# Fitting a nanobody to an ArsR regulator

A tryptophan on one of the target's helices offers a broad aromatic face to an approaching binder, with leucines and charged side chains nearby. The target is a bacterial ArsR family transcriptional regulator, and the binder is a 120-residue nanobody.

Target sequence: MEAYQVLNALGDPTRRRIIELLGDRPHAVGELAERLPVSRPAVSQHLRVLAESGLVARESVGTRNVYRLDDPGVDALRSWLDGFWTTALTRFAGQAEQESRSPS

Starting nanobody: EVQLVESGGGLVQPGGSLTLSCAASGFIFKIFAMAWYRQAPGKKRELVAGISLSGLAAWDDSVKGRFTISRDNAKNSVYLQMNSLRAEDTAVYYCARRLIFMLPGDVSVWGQGTLVTVSS

The structures here are computer models, and every effect on binding is predicted from them rather than measured. Numbering runs sequentially along each chain, not by an antibody scheme. Each variant is built on the best design so far, called the baseline.

## 1. Would L to T at position 99 strengthen binding?

Yes, stronger binding is predicted, and this becomes the baseline. In CDR3, L99 rests against target E20, which the smaller threonine only grazes. The binder shifts and gives up other contacts, including one with target W85, so the contacts alone don't explain the gain.

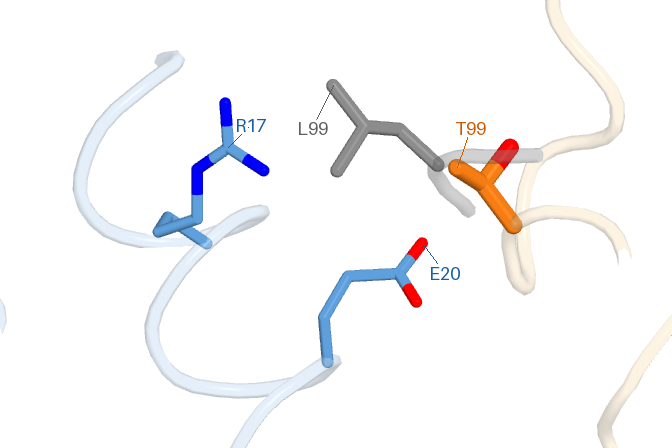
L to T at position 99, with the old side chain gray, the new one orange, and target R17 and E20 blue. The close-ups each come from a single predicted structure, whose polar contacts are dashed; the text follows the consensus of the predictions, so the two can differ.

## 2. Could I to V at position 28, with T to N at 99, cost some grip?

Yes, the predicted grip loosens sharply. In the baseline, CDR1's I28 lies against target G23, L69 and V74. The variant has no reliable pose, so neither change can be singled out.

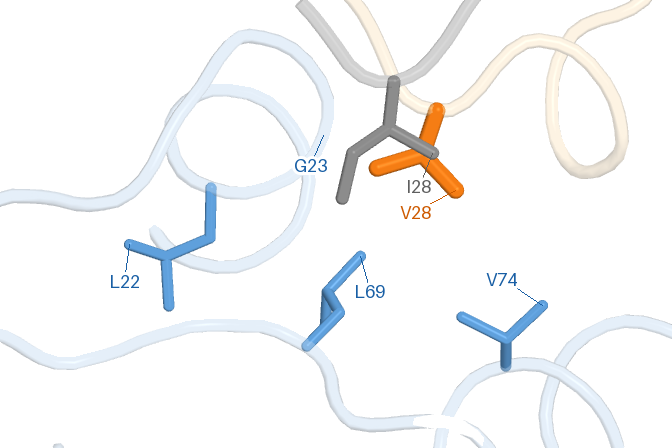
I to V at position 28, near target L22, G23, L69 and V74.

## 3. Should we expect weaker binding from R to P at position 98?

No, comparable binding is expected, and the baseline stays. This CDR3 arginine has no steady partner, while proline brushes target W85. The shifted binder gains contacts with target W85 and F92 and touches L89 through a different residue, for no net benefit.

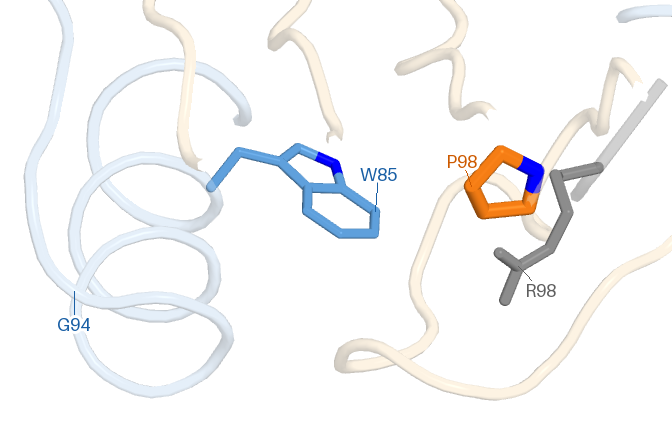
R to P at position 98, with target W85 and G94.

## 4. Would R to P at position 98, with M to G at 102, strengthen binding?

Yes, predicted binding improves, and both changes carry forward. Glycine gives up most of methionine's contact with target W85, and binder P98 and A33 settle against that ring. In the new pose, CDR2's A57 forms a backbone hydrogen bond with target E97. Since proline alone is neutral, removing the methionine may be what makes room for this arrangement.

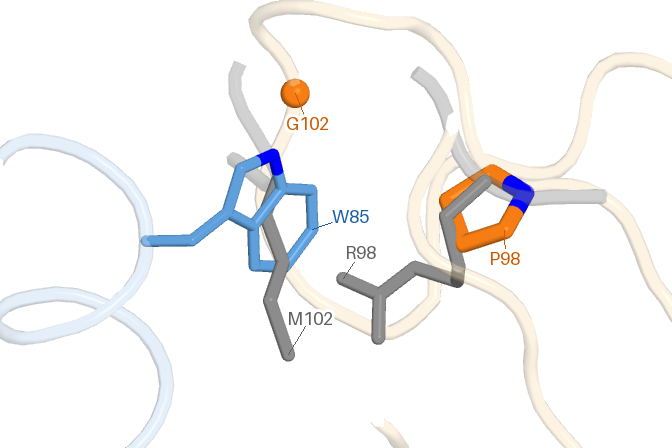
R to P at position 98 and M to G at 102 beside target W85, with the old binder laid onto the new pose.

## 5. Could I to W at position 51, with L to N at 56, loosen the grip?

Yes, the modelled grip is far weaker. In CDR2, L56 lies against target T86, L89 and Q98, while I51 skims L89. Neither replacement keeps a steady contact, the pose moves, and the backbone bond to target E97 disappears. Either added bulk or lost hydrophobic surface could be responsible.

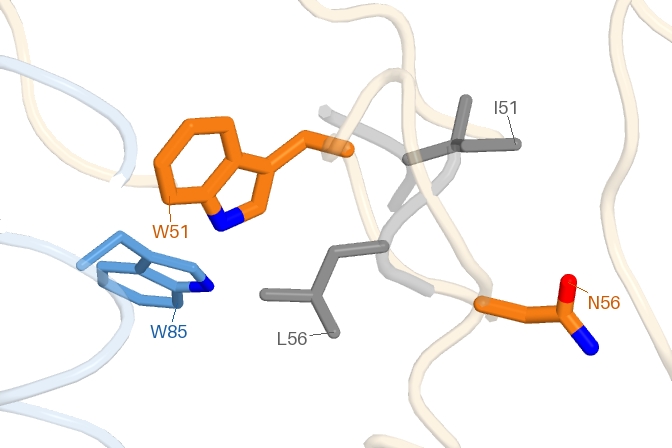
I to W at position 51 and L to N at 56 near target W85, with the old binder laid onto the new pose.

## 6. Should A to W at position 58, with T to L at 99, bind less well?

No, better binding is expected, making this the baseline. CDR2's W58 keeps alanine's contact with target L89, though not A96, and the restored L99 again meets target E20. A large ring may cover the target's leucine better, but neither change is tested alone on this background.

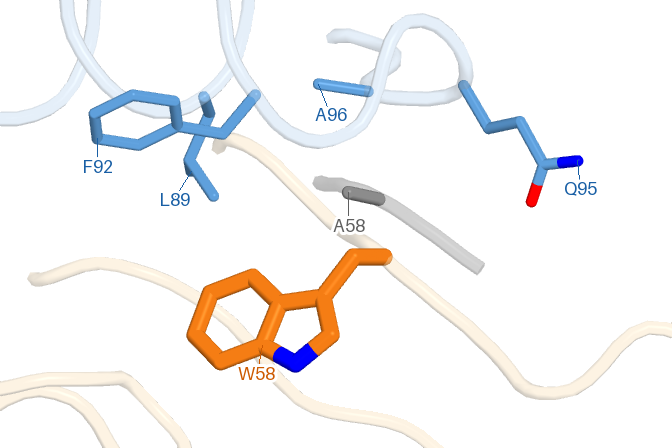
A to W at position 58, with target L89, F92, Q95 and A96.

## 7. Would L to I at position 56, with F to L at 101, strengthen binding?

No, predicted binding weakens greatly. CDR3's F101 sits in a largely hydrophobic pocket formed by target L10, R16, I19, E20, L77 and L81. Leucine keeps the backbone hydrogen bond to E20 but fits against only R16 and L81, suggesting an underfilled pocket. Binder I56 also loses touch with target L89, A96 and E97.

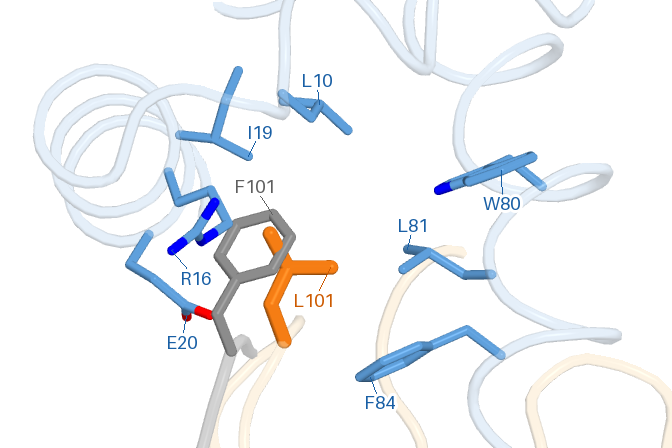
F to L at position 101, among target L10, R16, I19, E20, W80, L81 and F84.

## 8. Could G to L at position 26, with S to T at 54, cost some grip?

No, the predicted grip holds steady, and the baseline stays. CDR1's position 26 only grazes target D24 either way. In CDR2, threonine retains a hydroxyl and the hydrogen bond to target D82, adding some packing without evident benefit.

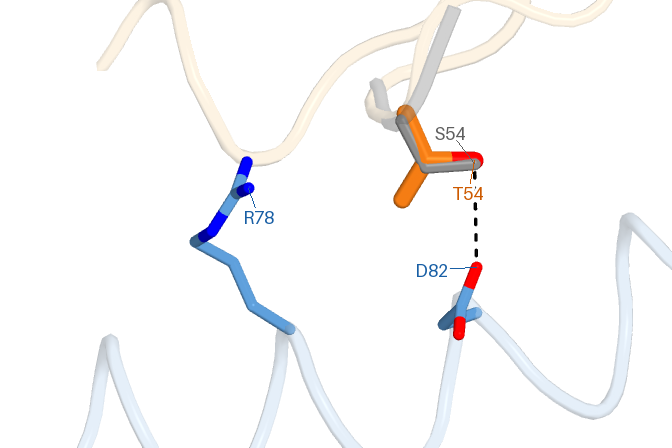
S to T at position 54, beside target R78 and D82.

## 9. Should we expect weaker binding from I to L at position 51?

No, similar binding is expected, so I51 stays. Neither side chain holds a steady target contact in this pose, which probably explains the indifference.

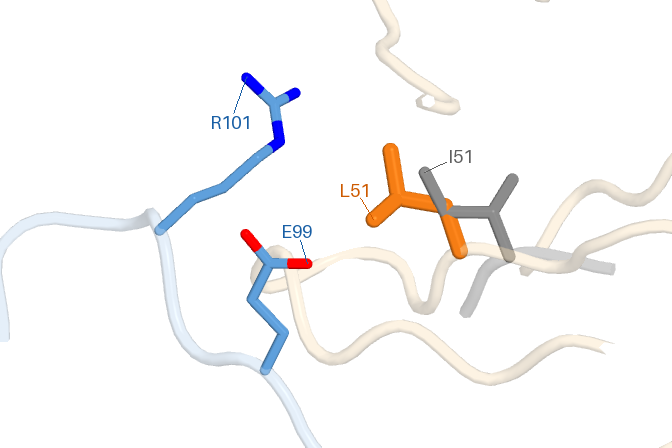
I to L at position 51, with target E99 and R101.

## 10. Would I to V at position 28 alone strengthen binding?

No, it is predicted to weaken it. Valine preserves the backbone bond to target G23 and the contact with V74, but no longer reaches L69. Isoleucine's extra carbon seems to matter on this hydrophobic patch.

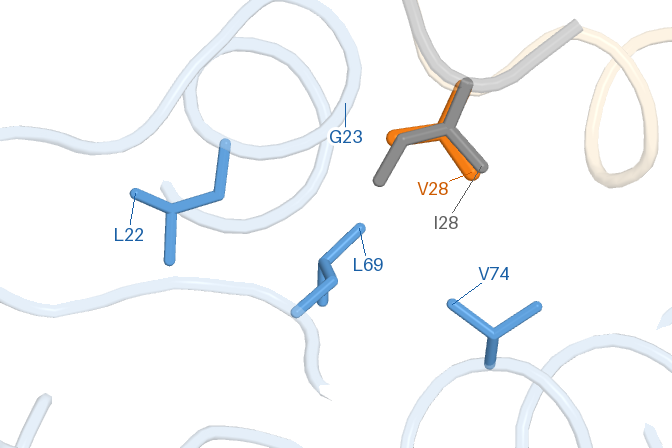
I to V at position 28, beside target L22, G23, L69 and V74.

## 11. Could K to V at position 30 loosen the grip?

No, the computed grip is about the same, and K30 stays. Valine at this CDR1 position loses target V74 but still lies against R78. The hydrogen bond to that arginine comes from the binder's backbone, so it needs no lysine.

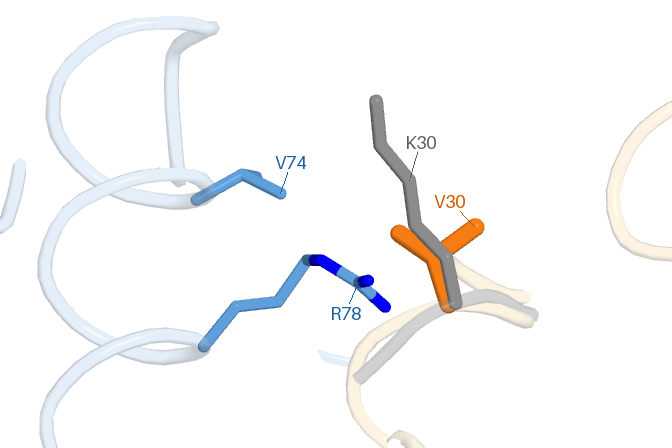
K to V at position 30, with target V74 and R78.

## 12. Should L to M at position 53, with F to Y at 101, bind less well?

Yes, much weaker binding is expected. Y101 keeps only target R16 from the pocket, and CDR2's M53 loses target L81. The pose shifts, pulling CDR1 off target L69 and V74. Tyrosine's hydroxyl may be costly to bury, though the methionine could share the blame.

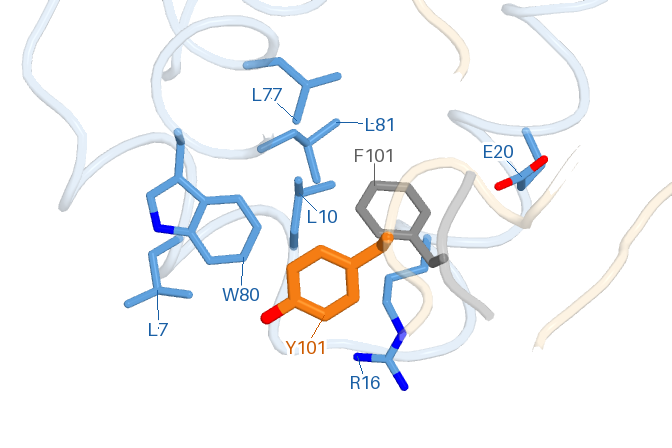
F to Y at position 101, with target L7, L10, R16, E20, L77, W80 and L81.

## 13. Would A to R at position 57, with F to W at 101, strengthen binding?

No, predicted binding weakens. R57 retains the backbone bond to target E97. W101 keeps the pocket contacts and adds target W80, but hydrogen-bonds to R16's backbone in place of E20, while binder L99 loses E20 too. The larger ring may fit awkwardly, although its effect isn't isolated.

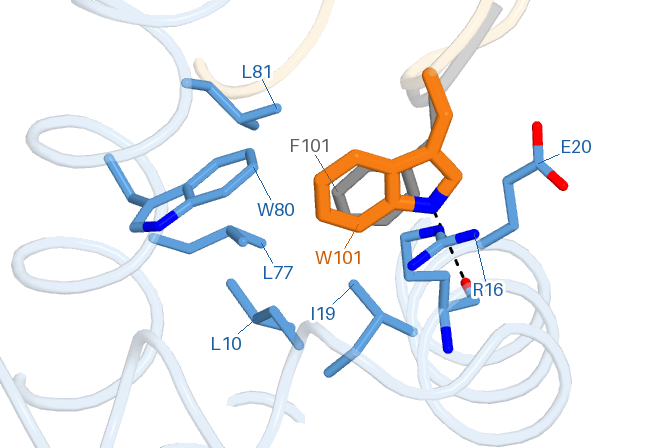
F to W at position 101, among target L10, R16, I19, E20, L77, W80 and L81.

## 14. Could A to G at position 57 cost some grip?

No, the modelled grip stays much as before, and A57 remains. Glycine loses the backbone bond to target E97, suggesting that this bond contributes little by itself.

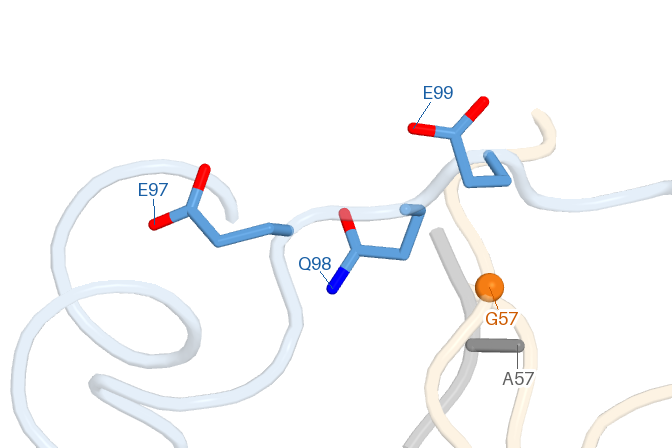
A to G at position 57, near target E97, Q98 and E99.

## 15. Should I to L at position 28, with L to I at 53, bind less well?

Yes, weaker binding is expected. L28 reaches target L69 but misses V74, and binder K30 stops leaning on target R78. I53 still meets target R78 and L81. That points tentatively to the altered branching at position 28.

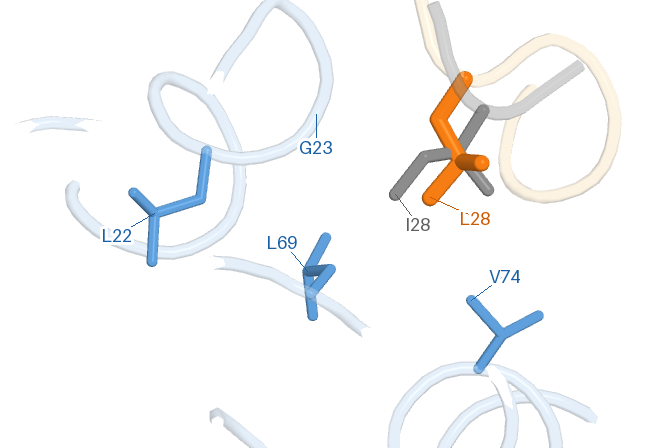
I to L at position 28, with target L22, G23, L69 and V74.

## 16. Would L to I at position 56 alone strengthen binding?

No, predicted binding stays about level, so L56 remains. Isoleucine holds on to target L89 and trades A96 and E97 for T86. This tolerance implicates F to L at position 101 in variant 7's large loss.

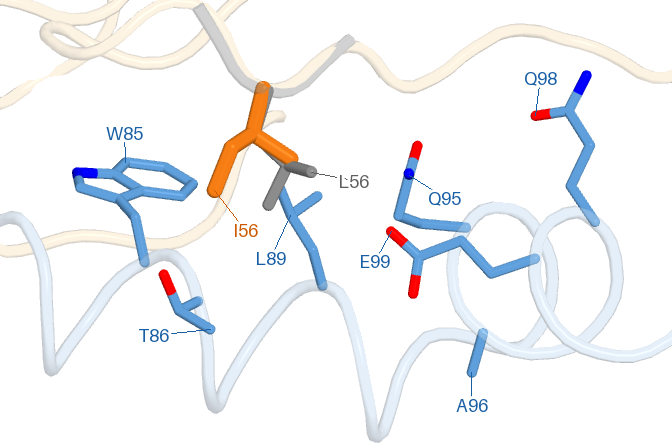
L to I at position 56, with target W85, T86, L89, Q95, A96, Q98 and E99.

## 17. Could R to Y at position 97 loosen the grip?

Yes, the predicted loss is large. CDR3's R97 forms a salt bridge with target D24, which neutral tyrosine cannot reproduce. No dependable pose emerges, suggesting that the charge pair helps anchor the binder.

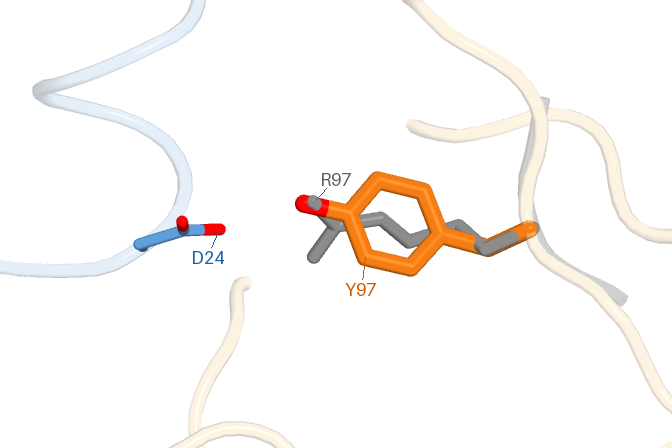
R to Y at position 97 near target D24, with the variant laid onto the earlier design's pose.

## 18. Should I to Y at position 28, with I to V at 100, bind less well?

Yes, weaker binding is expected. Y28 keeps isoleucine's contacts and adds a hydrogen bond to target D71. As the pose shifts, binder K30 exchanges packing for salt bridges to target D71 and D75. CDR3's shorter V100, however, loses target I19 and L81. The new polar contacts may not repay the lost hydrophobic ones.

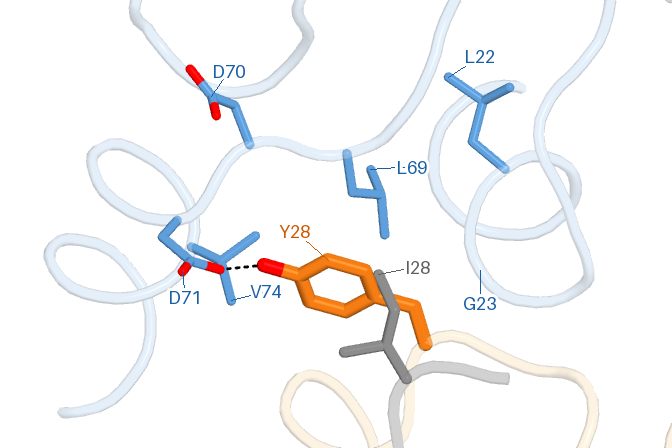
I to Y at position 28, near target L22, G23, L69, D70, D71 and V74.

## What this target wants

The best design is variant 6, predicted to bind far better than the start. It carries A to W at position 58, R to P at 98 and M to G at 102, with leucine back at 99.

Final sequence: EVQLVESGGGLVQPGGSLTLSCAASGFIFKIFAMAWYRQAPGKKRELVAGISLSGLAWWDDSVKGRFTISRDNAKNSVYLQMNSLRAEDTAVYYCARPLIFGLPGDVSVWGQGTLVTVSS

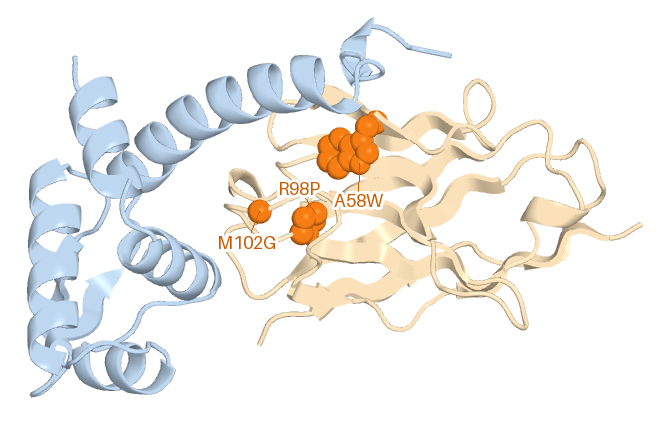
The final complex, with the target pale blue, the binder pale orange, and side chains that differ from the start as orange spheres.

The predictions favor a binder with phenylalanine at 101 in the pocket between the target's helices, arginine at 97 opposite target D24, and isoleucine at 28 spanning target L69 and V74. Less directly, they support isoleucine at 100 against target I19 and L81. Around target W85 and L89, they favor proline at 98 paired with glycine at 102, a branched hydrophobic residue at 56, and probably tryptophan at 58.

The changes to avoid are removing the charge at 97, shortening 28 and, judging from paired changes, making 101 smaller, larger or more polar. Binder positions 26, 30, 54 and 57 appear more forgiving, but extra contacts at the rim are no guarantee of better predicted binding.